Substitutions in a minibinder against EthD

The target is the ethyl tert-butyl ether degradation protein EthD from Mesorhizobium sp. L-2-11.

Target sequence: MIGCLRAVIPRMRDIDGWAFRPSFGRRRPTLRLVHSPFGQGMNQPMFTRTALFEGKILEGQEDAFFSAVEERLLPIWQRLPRVQDVRLYKPVRRDADAPEIFLVLEIDYPSIEAIEEAMASPERELAKSAHEAIMPMYEGRHYHLVSLRLANFLAASG

Starting minibinder: MTPSQEILAEFEEELEAYRARLAAAAPAERSDLWYDFANIYNYYKGKLLKRRRAFRERHEEGGEDMSGELAEVERLLAQLKGLLAEGLALEQQ

The two are predicted to dock like this:
């Protein structure tokens, strides 16, 4: 696991704790299936790798930044192996004492192993190169968390 | 040492850690190490830019003479960019 520990970034631990958690001899993994309210059609556990971009887009570069993300990065992210969904969010409000997040990226995967495969892929290398090209448009940093989906509810249209 | 100088000093430590990691890395790991270093650079650049904005506000709107602090931050930003270039040269070796 040794990679760059971005440990000087106080909000995140390195990813080795997520990708390499031991199984303690249980017959099923510690991860849980997404629970359906009706008990039928339960899906495989789903994981979301979330990137949070904390900081500020440079003055005058907001339109160019979002255009570059949507036109250059999004197509690459959609081609990552094992990707099930890609979602981009532009935060429009925050609590006064919350971190200044200017972009949220969510990518769904079926498993931790799928995330590891995506992170080792040629598509990941292209995404890193494209992202490095847009880093000058903002100040700040990005960091990740990987979440297990505990529930998913879609309200019916009335 | 001023708080602005401390920011540069912290990034200098990050460069030394990056140098050590890169020297020990397998070829396949080098692009991740550079990517992480570039992310760290952008973080420290942002810290200096935030200080510059605060000094500009005090100088232009607050009636204080912050010209020394502004000149220092500009010098430190230039030094920070030089350290990034050094990190790139290391990765390309």
């Amino acid at each position: 696991m040794i990679g760059c520990l971005r440990a000087v970034i106080p909000r995140m631990r390195d990813i080795d704790g997520w990708a390499f958690r031991p199984s303690f001899g249980r017959r099923r993994p510690t991860l849980r299936l997404v629970h359906s309210p009706f008990g039928q059609g339960m899906n495989q556990p789903m994981f979301t790798r979330t990137a949070l971009f904390e900081g500020k887009i440079l003055e005058g570069q907001e339109d160019a930044f979002f255009s570059a993300v949507e036109e250059r990065l999004l197509p690459i992210w959609q081609r990552l192996p094992r990707v099930q969904d890609v979602r981009l969010y532009k935060p429009v409000r925050r609590d006064a004492d919350a971190p200044e997040i200017f972009l949220v990226l969510e990518i769904d995967y079926p498993s931790i192993e799928a995330i590891e495969e995506a992170m080792a892929s040629p598509e990941r290398e292209l995404a890193k190169s494209a992202h490095e090209a847009i880093m000058p448009m903002y100040e700040g940093r990005h960091y990740h968390l990987v979440s297990l989906r505990l529930a998913n509810f879609l309200a019916a249209s009335g | 040492m001023t708080p602005s100088q401390e920011i540069l000093a912290e990034f200098e430590e990050e460069l030394e850690a990056y140098r050590a990691r890169l020297a020990a890395a397998a070829p396949a790991e080098r692009s991740d190490l550079w990517y992480d270093f570039a992310n760290i650079y952008n973080y420290y650049k942002g810290k200096l830019l935030k200080r510059r904005r605060a000094f500009r506000e005090r100088h232009e709107e607050g009636g204080e003479d912050m010209s020394g602090e502004l000149a220092e931050v500009e010098r430190l930003l230039a030094q920070l960019k030089g350290l990034l270039a050094e990190g790139l040269a290391l990765e390309q070796q």

All structures and effects described here are computed predictions, not measurements.

What happens when the starting binder takes E14W, Y35Q and D36M? Only Y35, on helix 2, has steady contacts, lying against target K128, H131, E132, M135 and H142 and hydrogen bonding to the histidines. Computed binding falls sharply, and the variant cannot be reliably placed on the target. Losing the aromatic ring is a plausible cause, though the other substitutions may contribute.

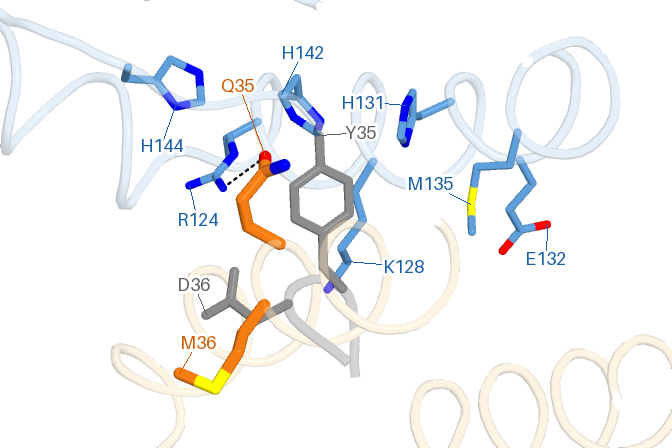
Y35Q and D36M near target K128, H131 and H142, with old side chains gray, new ones orange and target residues blue. Here and below, any dashes link polar atoms that lie close in one sampled model; the text counts only contacts that most of the models share.

Binder D32 forms a salt bridge with target K128 but sits near the like-charged E125, so how does D32W fare? It is predicted to bind far more weakly, with no dependable binding mode. The salt bridge may outweigh the repulsion, or a larger side chain may not fit.

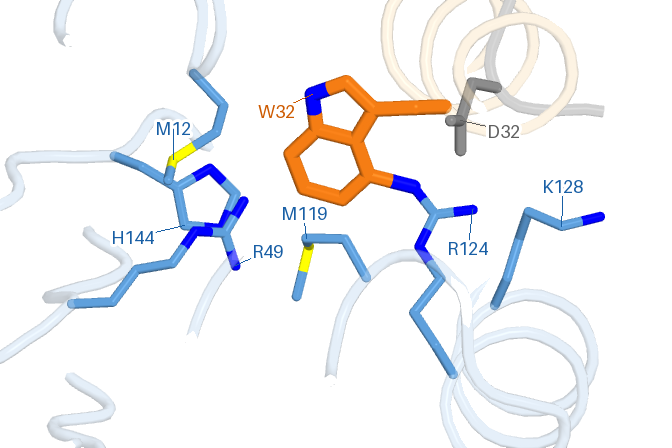
D32W with target R124, K128 and H144.

What does N39H do, given that binder N39 rests against target R141 and H142 and hydrogen bonds to both the backbone and side chain of H142? The substitution is predicted to destabilize the complex greatly, leaving its geometry uncertain. A histidine ring probably cannot reproduce the hydrogen bonding of the compact amide.

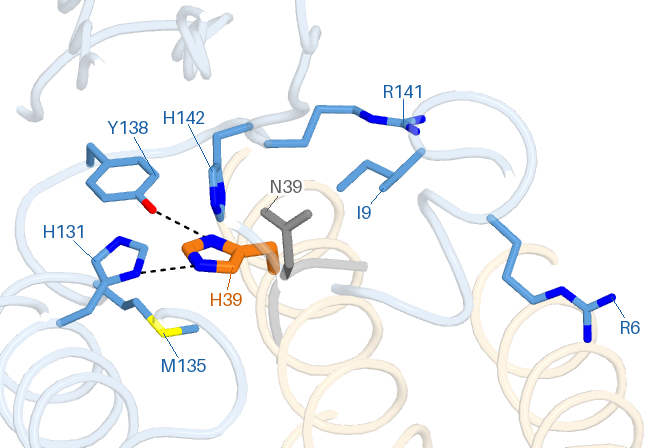
N39H with target R141 and H142.

How do D36F, N39L and R53I fare together, when binder D36 has no steady partner, N39 bonds to target H142, and R53 pairs with target E139 near K56? The variant is expected to be a much weaker binder, and no convincing complex emerges. Hydrophobic side chains cannot supply those polar links, which may explain the loss.

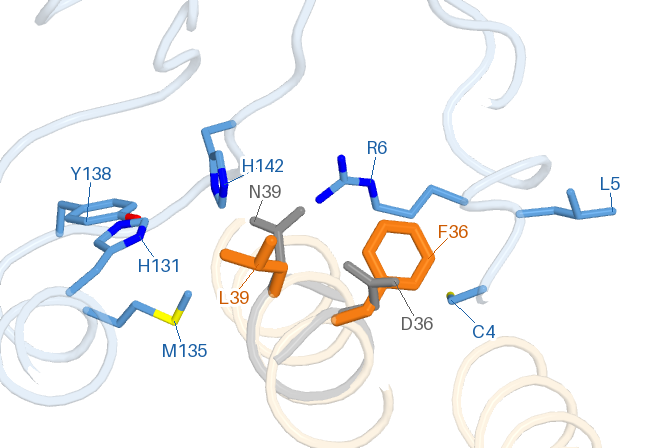
N39L and D36F, overlaid on the earlier pose, near target H131, M135 and H142.

What follows when Y35Q and N39R replace binder residues that both lean on and hydrogen bond to target H142? Computed binding goes down, so the starting design remains the current lead. The binder adopts a different pose in which neither new residue holds a steady contact, suggesting that the original pair helps fix its position.

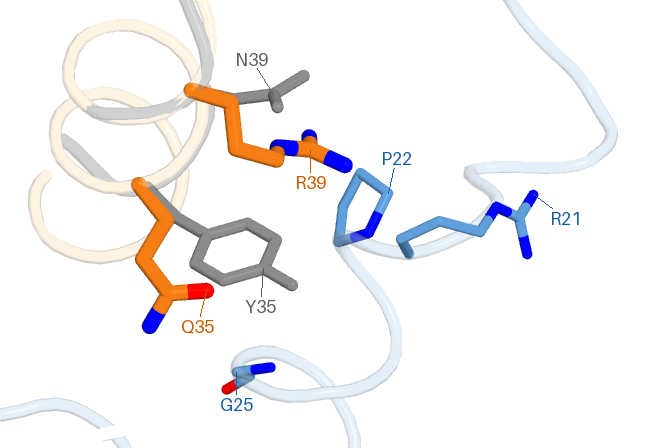
Y35Q and N39R near target R21, P22 and G25, with the old binder overlaid on the new pose.

What is the effect of Y43M with L88K? Binder Y43 lies against target G140 and R141 and shares a backbone hydrogen bond with G140, while L88, on helix 3, has no lasting contact. This variant is predicted to bind more tightly and becomes the current lead. M43 keeps the backbone bond and the R141 contact, and K88 grazes target E132. In a shifted pose, binder K45 reaches target Y138 and E139 and binder R53 meets target K56, though binder Y35 leaves target M135. The gain may come from this reseating, but neither substitution is tested alone.

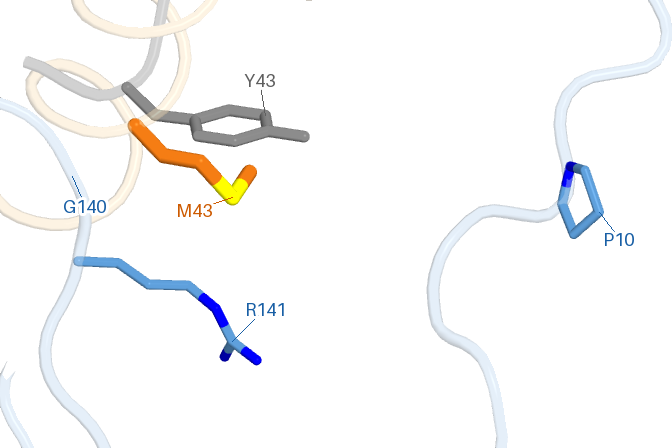
Y43M with target P10, G140 and R141.

Binder S31 hydrogen bonds to target E125 and K128, and N39 to target H142, so what do S31T and N39Y bring? Computed binding drops steeply, with no trustworthy placement. As with histidine, a ring at position 39 probably disrupts the bonds to H142, although threonine's added methyl group could also matter.

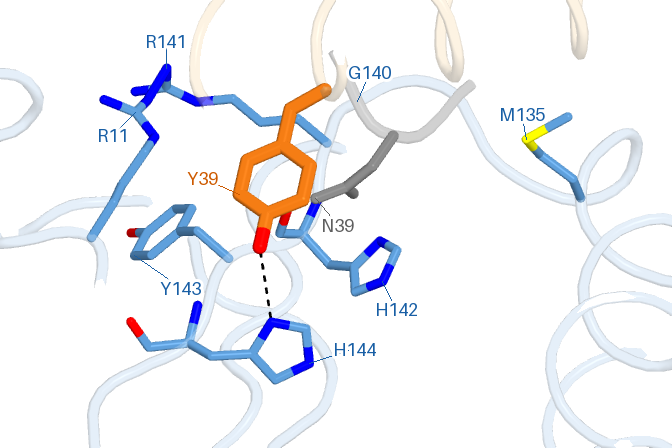
N39Y with target R141, H142 and Y143.

How does the current lead respond to D32E and M43K, where D32 now forms salt bridges with target R124 and K128, and M43 lies against target R141? Predicted binding is far weaker, and the arrangement is unresolved. Glutamate keeps the charge but may be too long, while lysine could be repelled by R141.

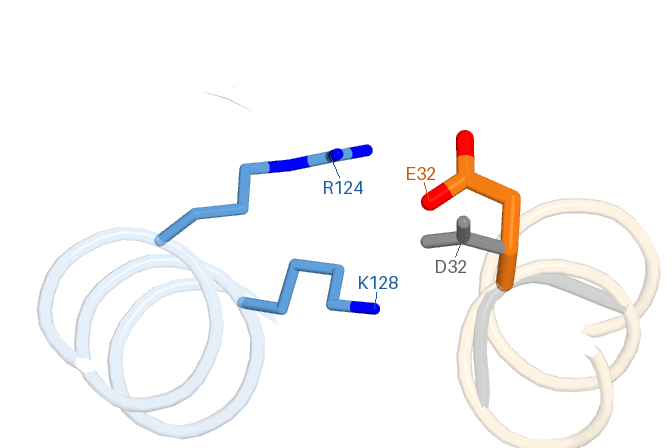
D32E, overlaid on the earlier pose, with target R124 and K128.

What does E14G do at a helix 1 position with no steady target contact? Computed binding is about the same, and the substitution is not kept. The pose shifts, but G14 also stays out of regular contact, so this side chain seems to contribute little to the interface.

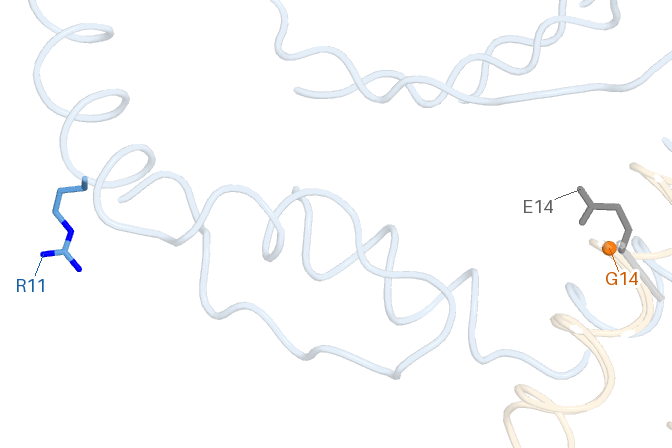
E14G with target R11.

What comes of S31W and W34L, when binder S31 bonds to target E125 and K128, and W34 both touches and hydrogen bonds to target E132? The pair is predicted to destabilize the complex severely, and no reliable pose is found. Tryptophan may crowd the space that serine occupies, and leucine has no side-chain donor for E132.

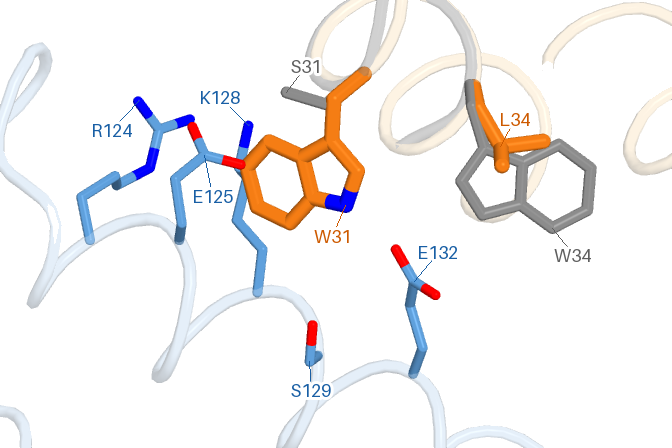
S31W and W34L, overlaid on the earlier pose, with target E125, K128 and E132.

How do A38S, N42Y and K45R fare? Binder A38 brushes target M135, N42 bonds to the target backbone at M135, Y138 and G140, and K45 bonds to the Y138 backbone while resting on target E139. The variant is expected to be a far weaker binder, with no clear docking position. One possible reason is that tyrosine cannot replace asparagine's short-range bonds to this target loop.

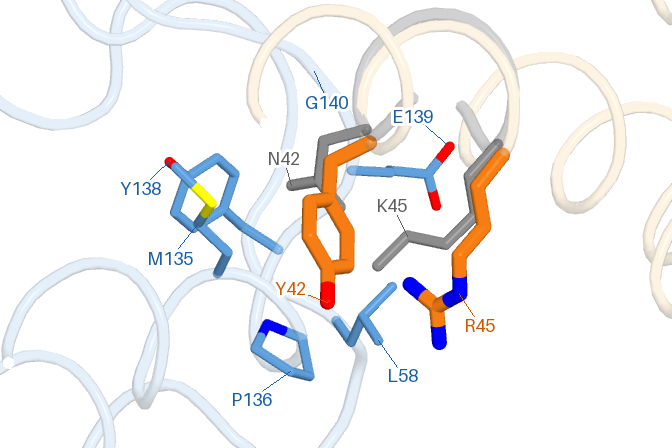
N42Y and K45R with target M135, Y138 and E139.

What about K45R alone, replacing the lysine that contacts target Y138 and E139? Computed binding goes up, making this the current lead. R45 lies against target P136 and bonds to its backbone. As the pose shifts, binder N42 gains packing against target M135 and a bond to the G140 backbone, while binder R53 stops resting on target K56. Arginine's long reach and broad donor group probably suit the exposed backbone carbonyls. The preceding loss therefore likely involves A38S or N42Y.

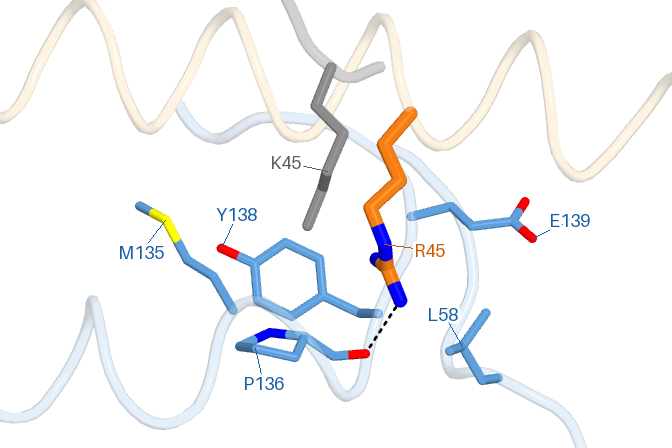
K45R with target M135, P136 and Y138.

What results from E14K, R45Y and L49K, given that binder E14 has no regular partner, R45 holds target P136, and L49 rests on target E139? The variant is predicted to bind more weakly. K49 adds a salt bridge with E139, but neither K14 nor Y45 engages the target steadily. The new charge pair apparently does not make up for losing the arginine.

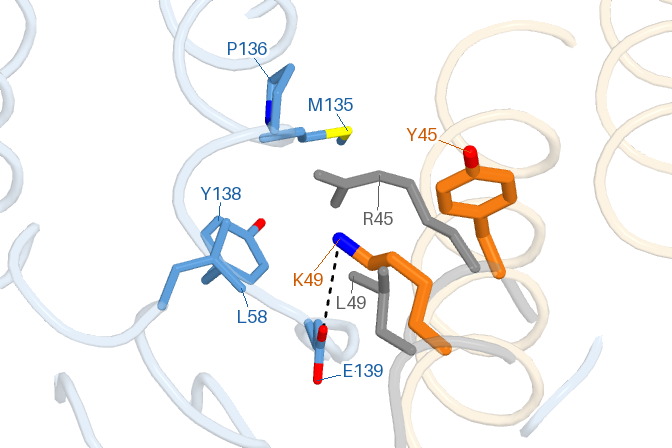
R45Y and L49K with target P136 and E139.

What do Y35F, A38V and L49N do together? Binder Y35 sits against target K128, H131, E132 and H142 and hydrogen bonds to H131, A38 only skims target M135, and L49 leans on target E139. The combination is predicted to stabilize the complex and is carried forward as the current lead. F35 gives up the hydrogen bond and E132 but gains M135, V38 fits against E132 and M135, and N49 adds a hydrogen bond to E139. Binder R45 moves from target P136 to the M135 backbone. Closer nonpolar packing around methionine and a polar partner for glutamate may both help, but their shares cannot be separated.

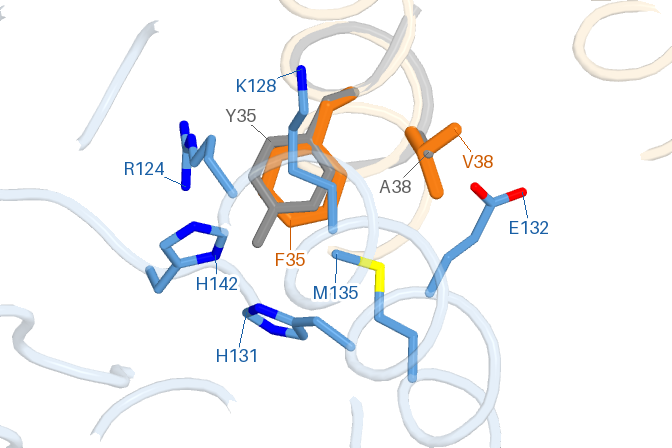
Y35F and A38V with target H131, E132 and M135.

How does the binder take S31D, N39Q and M43Y, where S31 bonds to target E125 and K128, N39 to target H142, and M43 contacts target G140 and R141? Computed binding goes down markedly. D31 scarcely reaches K128, and Q39 bonds to the H142 side chain but not its backbone. Y43 regains its original contacts, while binder W34 and V38 lose their links to target E132. Repulsion between D31 and E125 and the extra length of glutamine are likely causes.

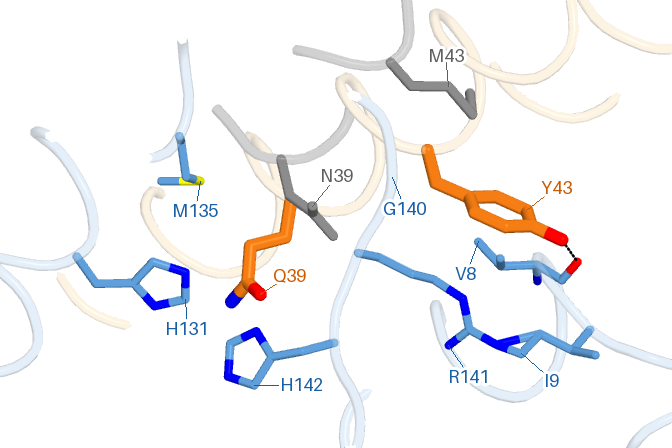
N39Q and M43Y with target G140, R141 and H142.

What happens with F35Y, N42Y and K81D? Binder F35 nestles among target K128, H131, M135 and H142, N42 bonds to the target backbone at Y138 and G140, and K81, on helix 3, has no steady contact. This is expected to be a much weaker binder. Y35 restores hydrogen bonds to the histidines, but Y42 trades its side-chain bonds for packing against target M135 and P136, and binder R45 loses its hold on the target backbone. Since earlier leads carry Y35, N42Y is the likeliest cause.

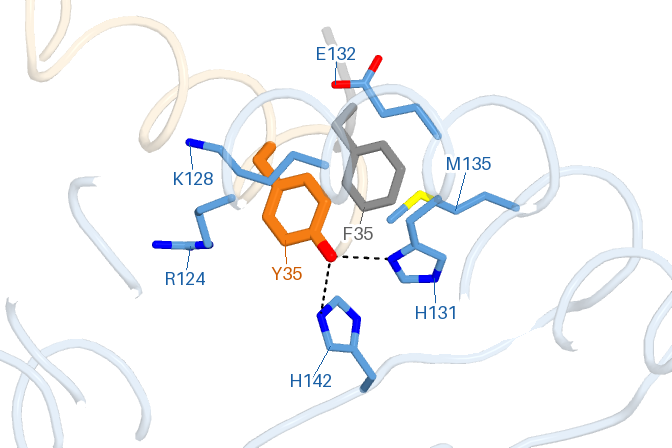
F35Y with target K128, H131, M135 and H142.

What do N39Q, R45E and R53F yield, when binder N39 bonds to target H142, R45 to the target backbone at M135 and Y138, and R53 touches target K56 and pairs with E139? The variant is predicted to bind far more weakly, without a credible pose. Glutamate cannot donate hydrogen bonds to backbone carbonyls, phenylalanine cannot form a salt bridge, and glutamine may again be too long, so any of them could contribute.

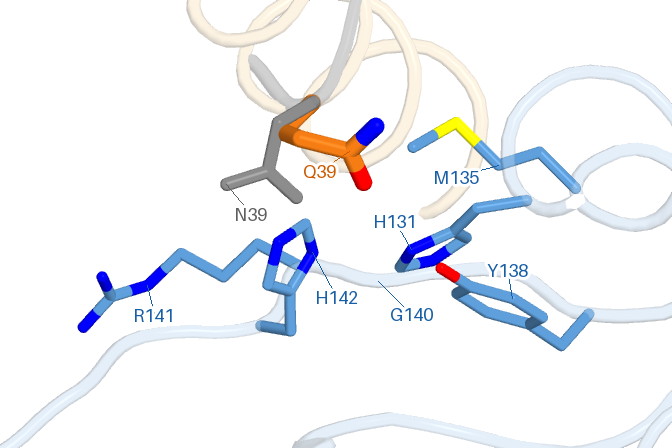
N39Q, overlaid on the earlier pose, with target R141 and H142.

How do N42D, R45A and G46L fare, given that binder N42 and R45 bond to the target backbone around Y138, and G46 lightly touches target E139? Computed binding falls a long way, and the binder's position becomes uncertain. Removing donors and adding negative charge near E139 probably both hurt, and leucine may lack room.

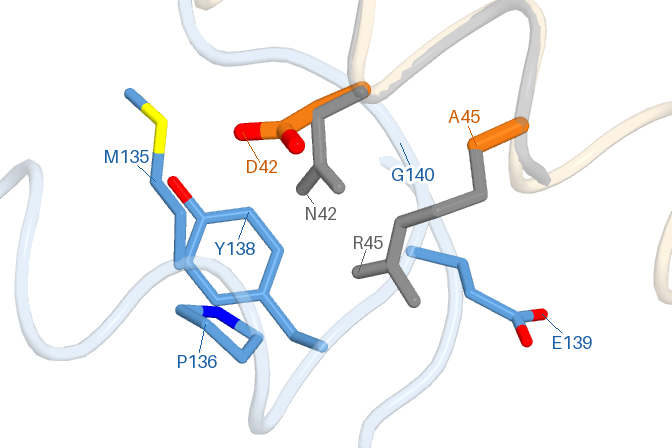
N42D and R45A, overlaid on the earlier pose, with target Y138, E139 and G140.

The best design overall carries Y35F, A38V, Y43M, K45R, L49N and L88K. It is predicted to bind far more tightly than the starting design, through a confidently modelled interface.

Final minibinder: MTPSQEILAEFEEELEAYRARLAAAAPAERSDLWFDFVNIYNMYRGKLNKRRRAFRERHEEGGEDMSGELAEVERLLAQLKGLLAEGKALEQQ

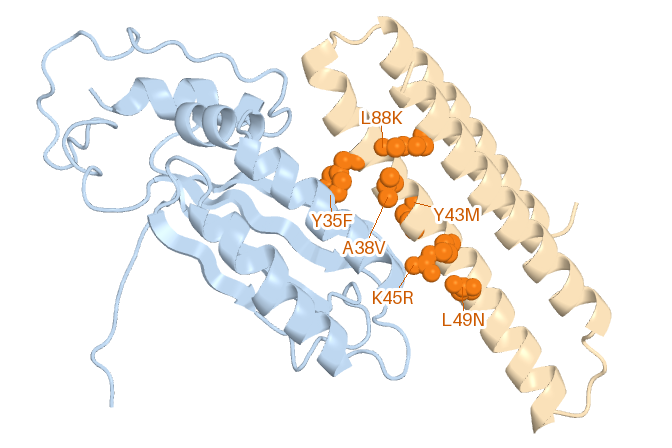
The final complex, with the target pale blue, the binder pale orange and side chains that differ from the start as orange spheres.

The predictions favor a binder whose helix 2 carries the interface. At one end, they favor a small polar S31 for target E125 and K128, a short acidic D32 for target R124 and K128, and W34 as a donor to target E132. In the middle, aromatic F35 and compact, nonpolar V38 cover the target surface around M135, while M43 lies against target R141. Short amides are preferred where the binder meets the target backbone, with N39 at H142 and N42 at Y138 and G140. Farther along, R45 donates hydrogen bonds to the target backbone, and polar N49 and basic R53 engage target E139.

The predictions disfavor bulky residues at binder positions 31, 32 and 42, every replacement tried for N39, loss of the ring at 35, and loss of the positive charge at 45 or 53. Among these preferences, only those at 32, 39 and 45 have support from single substitutions, and the rest are inferred from combined changes.